# A minibinder for Streptomyces bifunctional chorismate mutase/prephenate dehydratase

Target sequence: MSHVEGNPEVDIAQARKRLDELDRQIVRMLKERVSFSALVQSARISDGGCRTDNQRENVVVRRYHQRLGPAGRDIALSLLRLCRGRDPVPAFGCGASPARRAFLGPAASVSQRAAELLAPRAGQELVPLDTLDDVVSEVVDGRADEAVLPLENSLSGPVHDSIRALVACDEVCVTAQLRLPVDWVLAAAPGTHLADVDTVASHPHALAQTRKWLGALLPRTATTSASSSSSASAAGLLAPDAAYEAAVCTRRAAEHYRLSVLATPDTSQVPVTRFALVRPAAELPAPSGDDVTSLAVTVPTRSLTDVVECLARNRAEVLGLHTLPAGKARHLLWLDCRGHAADPRLVRTWVELSAPCDQLRMIGTYPVAGLSG

Starting minibinder: MVLKKEIRENKNPKIRENSDERYQLMVKEFGSLEKILKIDEFIEKGDILLLRAMITALEIVVENR

All structures and effects described here come from computation, and none has been confirmed by experiment.

## Binder helices 3 and 4 and their connecting loop

The replacement I39T, in helix 3 of the starting binder, is predicted to be harmful. I39 only grazes target S35 and V351, yet with the smaller, more polar threonine the mutant has no reliable binding mode. Such light contacts do not readily explain the loss.

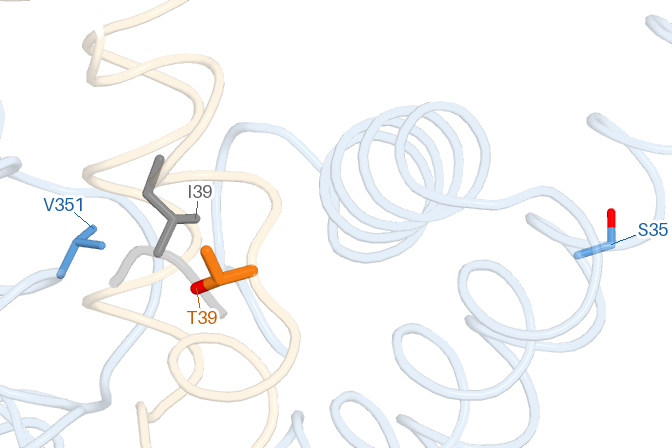
I39T near target S35 and V351, with the old side chain gray, the new one orange and target residues blue. Dashes in these pictures mark polar contacts in a single prediction; only those that persist from model to model count as bonds in the text.

A57G, in helix 4, is predicted to be harmless but brings no clear gain. The alanine methyl rests on target P344 and V347, whereas glycine only brushes these residues and A342. Binder F30 gains packing on target R348, while binder I43, L58 and V62 lose contacts. The starting design is retained.

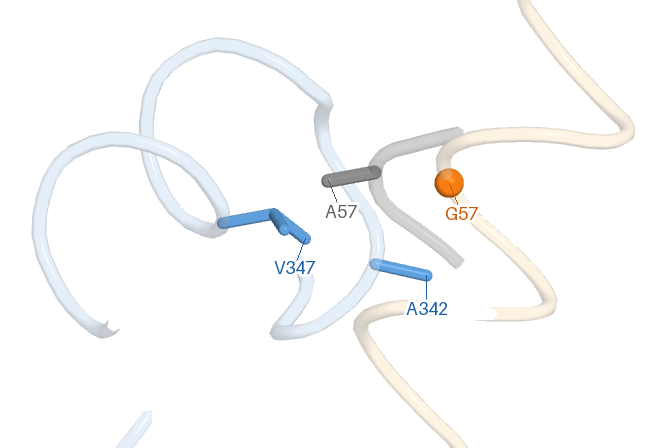
A57G beside target A342 and V347, with the old binder laid onto the new pose.

The mutant I43L/L50K/M54E is predicted to be very harmful. In helix 3, I43 packs against target K31 and S35. In helix 4, L50 sits among target L295, W350, L360, R361 and M362, and M54 meets target S35 and V347. The mutant cannot be placed with confidence. Putting charges into largely nonpolar surroundings is a plausible cause, although the replacements are not separated.

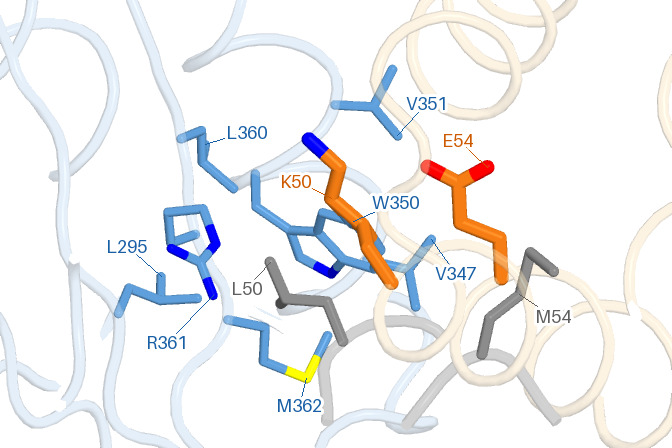
L50K and M54E with target L295, V347, W350, V351 and L360 to M362.

Severe harm is also predicted for G46Y/D47F/L49T, which spans the loop and the start of helix 4. The G46 backbone hydrogen-bonds to target K31, D47 forms a salt bridge with target R361 and hydrogen bonds to the backbone of L360 and M362, and L49 packs on target C173, A281 and M362. No dependable complex emerges. A stiffer loop, the missing carboxylate and a smaller side chain at 49 could each contribute.

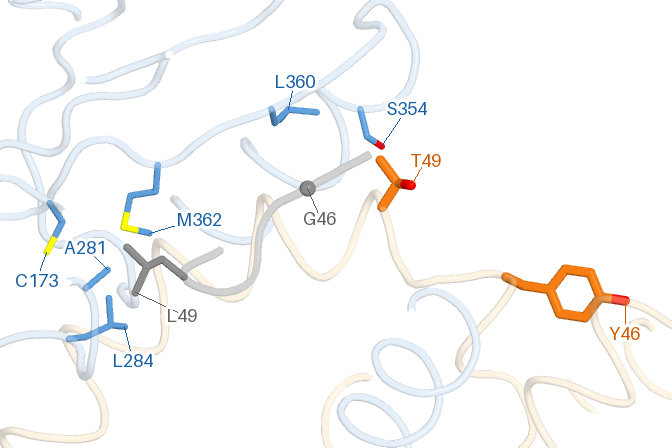
G46Y and L49T laid onto the earlier pose, near target C173, A281, L284, S354, L360 and M362.

## Helix 3 and the target surface around S354

L25Y/I39L/F42K is predicted to be very helpful and becomes the best design so far. Position 25, in helix 2, has no consistent target contact with either side chain. L39 packs on target V351 and S354, where isoleucine made only glancing contact. F42 lay against target W350, V351 and S354, whereas K42 keeps the S354 packing and hydrogen-bonds to the backbone of S354 and C357.

The binder also shifts. Its F30, I36 and R52 gain packing on target P344, V351 and L284, respectively, while its L3 and I43 lose packing on target F36, K31 and S35. This mutant alone cannot apportion the benefit among its replacements.

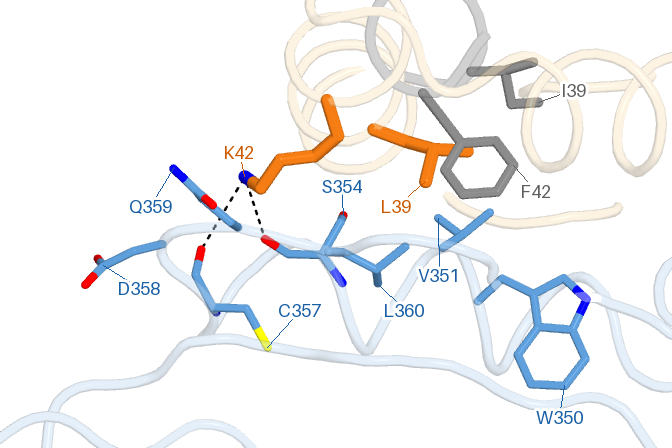
F42K and I39L near target W350, V351, S354 and C357 to L360, with the old binder laid onto the new pose.

In this new background, L39T is predicted to be very harmful. The leucine covers target V351 and S354, and threonine leaves the binding mode uncertain. Threonine has now fared poorly against both isoleucine and leucine, suggesting that the position needs a larger nonpolar side chain.

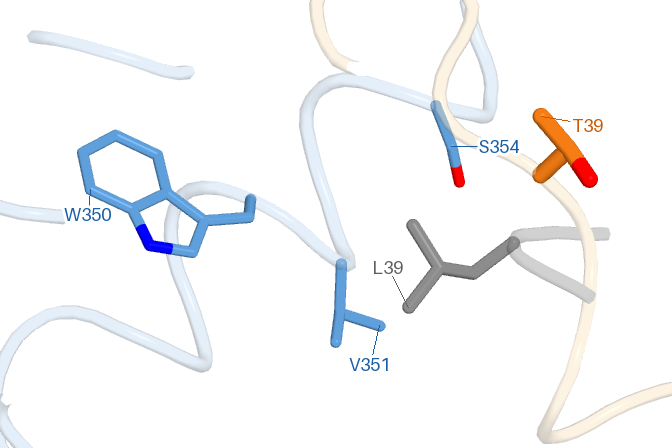
L39T laid onto the earlier pose, beside target W350, V351 and S354.

The reversion K42F is predicted to do great harm. Phenylalanine returns to target W350, V351 and S354 but cannot supply the lysine's hydrogen bonds to the backbone of S354 and C357. Binder K45 takes over those bonds as the pose shifts, while binder F30, I36 and L39 lose packing on target P344, V351 and S354. This isolates lysine 42 as important here, probably because its amino group suits the backbone carbonyls at the end of the target helix and favors a better-packed pose.

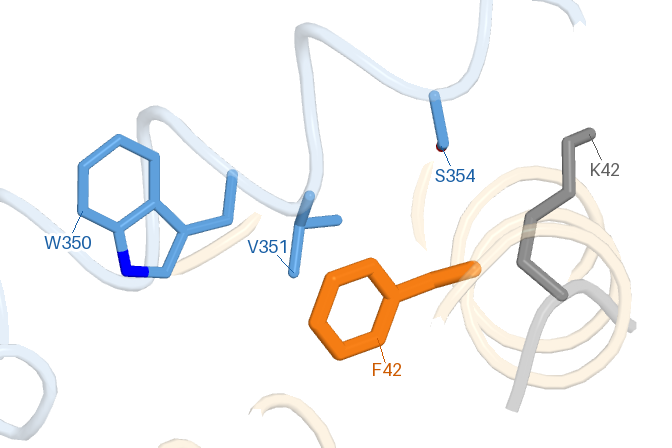
K42F with target W350, V351 and S354, with the old binder laid onto the new pose.

## The helix 4 surface near P344 and the surrounding helices

R8K, in helix 1, is predicted to be very harmful despite preserving the charge. Neither side chain touches the target consistently, so the contacts offer no explanation.

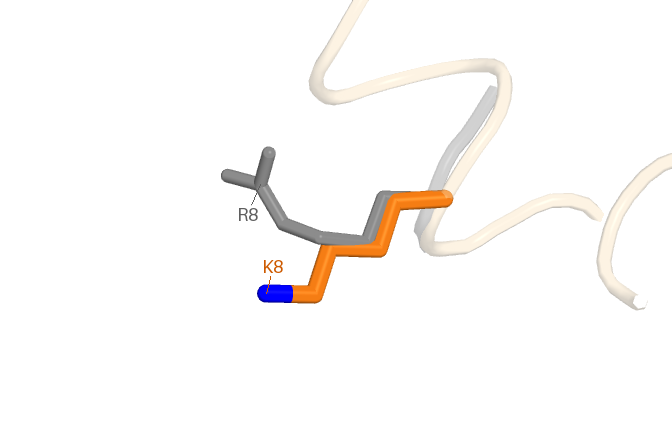
R8K, with no target residue close enough to be drawn.

A strongly harmful effect is predicted for A57V. A57 fits against target A342, P344 and V347, and the valine mutant has no trustworthy placement. Since glycine was tolerated earlier, the likely problem is too little room for a branched side chain.

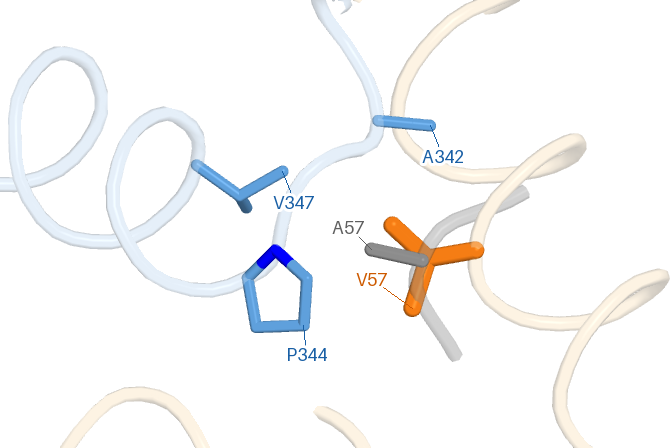
A57V beside target A342, P344 and V347.

K38F, in helix 3, is likewise predicted to be very harmful. The lysine lies against target A355, and with phenylalanine the complex is no longer well defined. A rigid ring may suit this edge of the interface less than a flexible, charged chain.

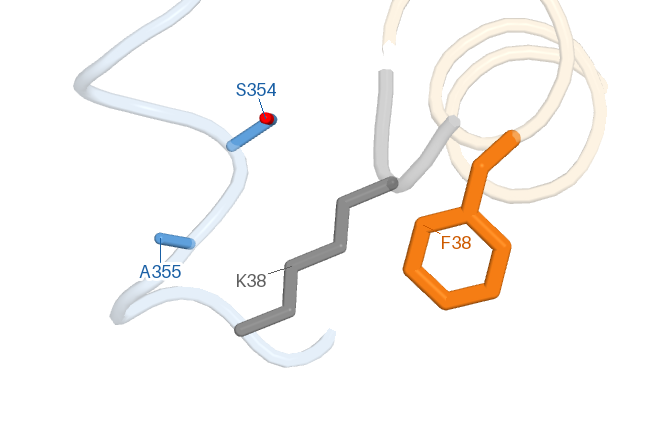
K38F laid onto the earlier pose, near target S354 and A355.

At the neighboring position, L37K is predicted to be helpful, and it is carried forward in the best design so far. Neither residue makes a steady target contact. Lysine may better suit a solvent-facing site, but the interface does not account for the gain.

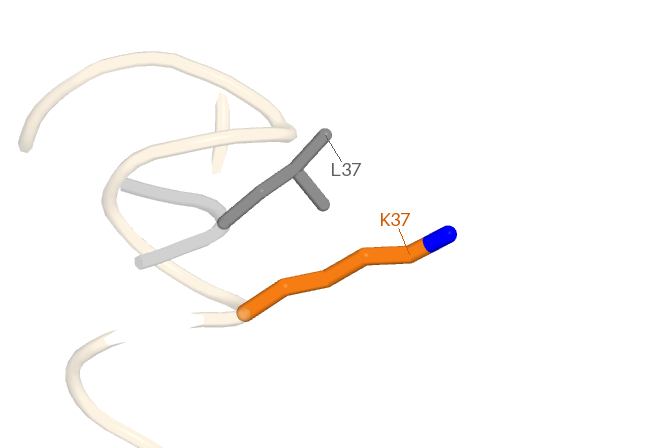
L37K, with no target residue near enough to be shown.

The combination E29A/K45F/A57G is predicted to be very harmful. E29 in helix 2 lightly touches target R348, K45 in helix 3 lightly touches target D170, and A57 packs on target P344 and V347. The mutant has no reliable binding mode. Losing charges near oppositely charged target residues may matter, but no single replacement can be blamed.

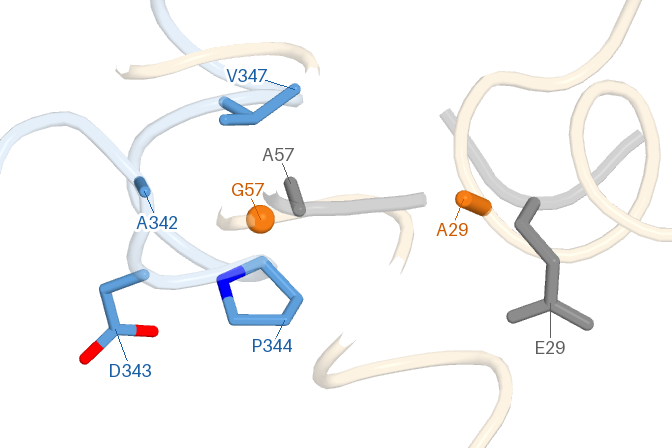
A57G and E29A laid onto the earlier pose, near target A342, D343, P344 and V347.

For V61Y, near the end of helix 4, the prediction is harmful. Valine packs on target P344, whereas tyrosine finds no stable partner. Binder I60 also loses P344, and binder A57 and D47 lose packing on target V347 and M362. The ring appears too large to sit against the proline as valine does.

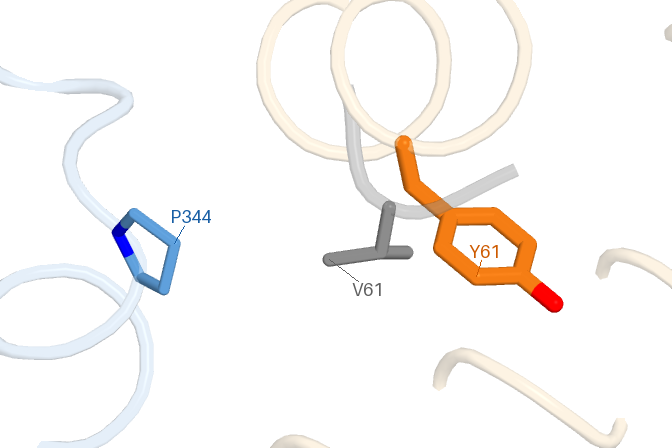
V61Y beside target P344.

## Helix 1 and the contacts along helices 3 and 4

R8E is predicted to be harmless, with no clear benefit, and is not kept. Position 8 still lacks a steady target contact, although binder K35 gains a salt bridge with target E352. Tolerance of this charge reversal means the R8K result cannot be read as a need for arginine or positive charge.

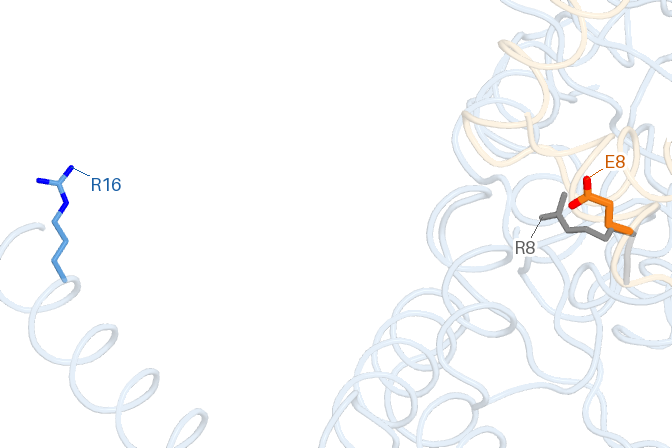
R8E with target R16.

R52H, in helix 4, is also predicted to be harmless. Arginine forms a salt bridge with target E283 and packs on L284. Histidine packs on both, and binder L49 gains contact with target A281. The added packing may offset the lost salt bridge, but with no net gain R52 stays.

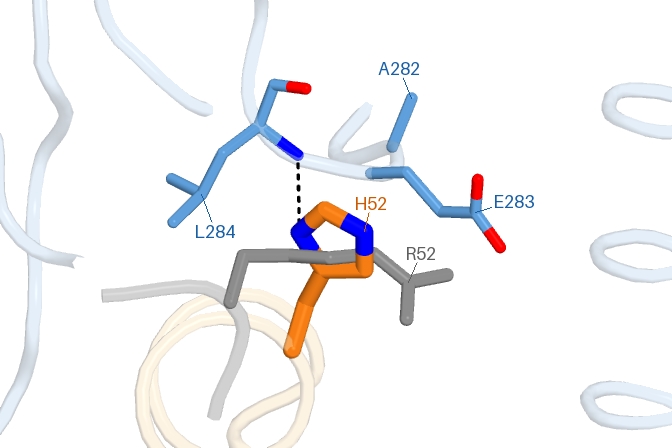
R52H with target A282, E283 and L284.

Great harm is predicted for K38Y/K42Y/A53V. K38 rests on target A355, K42 hydrogen-bonds to the backbone of target S354, and A53 in helix 4 fits against target A341 and M362. The mutant cannot be positioned confidently. The result agrees with the earlier aromatic replacements at 38 and 42, so it reveals little about valine at 53.

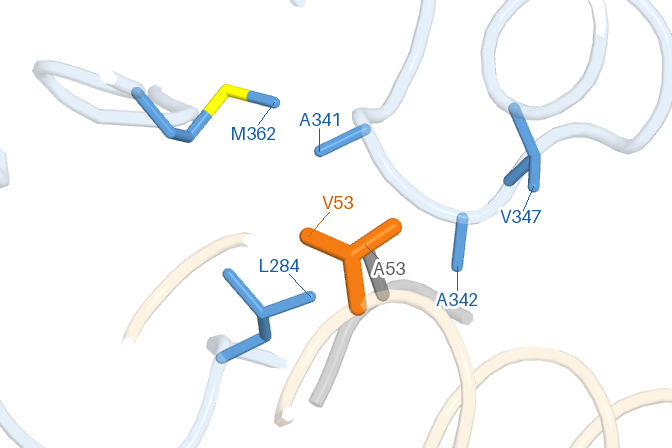
A53V among target L284, A341, A342, V347 and M362.

Applied alone to the best design so far, A57G is predicted to be helpful and is kept. Packing on target P344 and V347 again gives way to light contact with these residues and A342. Binder I60 gains packing on target A342, L39 reaches target W350, and K42 gains a hydrogen bond to the backbone of target C357, while K38 leaves target A355. Removing the methyl may let the binder settle more closely in this pose. The same replacement was neutral in the starting design, so its value depends on the background.

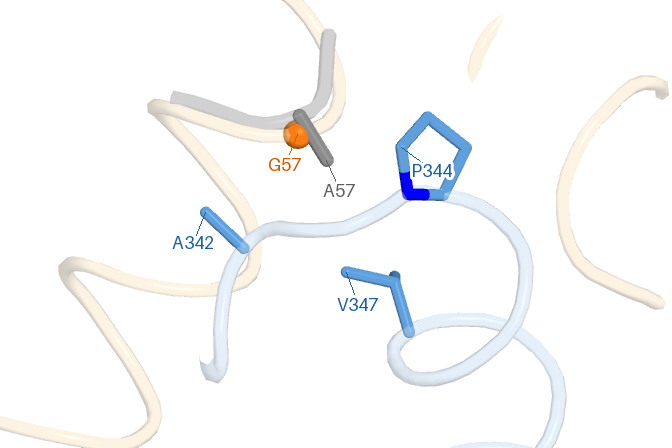
A57G beside target A342, P344 and V347.

## The complete interface

The best design overall carries L25Y/L37K/I39L/F42K/A57G. It is predicted to be far better than the starting binder, and its interface is modelled with confidence.

Final minibinder: MVLKKEIRENKNPKIRENSDERYQYMVKEFGSLEKIKKLDEKIEKGDILLLRAMITGLEIVVENR

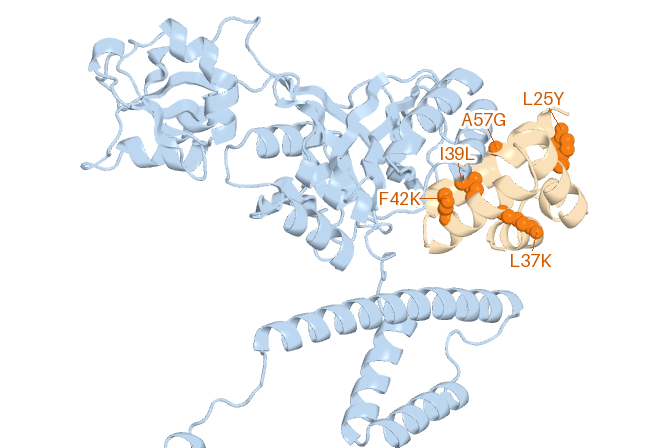
The final complex, with the target pale blue, the binder pale orange and side chains that differ from the start as orange spheres.

The predictions favor nonpolar coverage of the target helix from P344 to S354 and the neighboring strand at L360 to M362. Binder F30, I36, L39 and M54 cover the helix, L50 joins target W350 to the strand, and L49 meets target C173, L284 and M362. Of these, only position 39 is tested alone, and there leucine is favored over threonine.

Among polar contacts, lysine at binder position 42 has the clearest support, hydrogen-bonding to the target backbone at C357. Binder D47 bonds to the backbone of target M362, and binder E29 and R52 pair with target R348 and E283, although histidine serves about as well at 52. Near target P344, the predictions favor glycine at binder position 57 and a compact nonpolar residue such as valine at 61.

They disfavor threonine at 39, aromatic rings at 38, 42 and 61, and valine at 57. Charges at 50 and 54 also look unfavorable, though that evidence comes only from a combined mutant.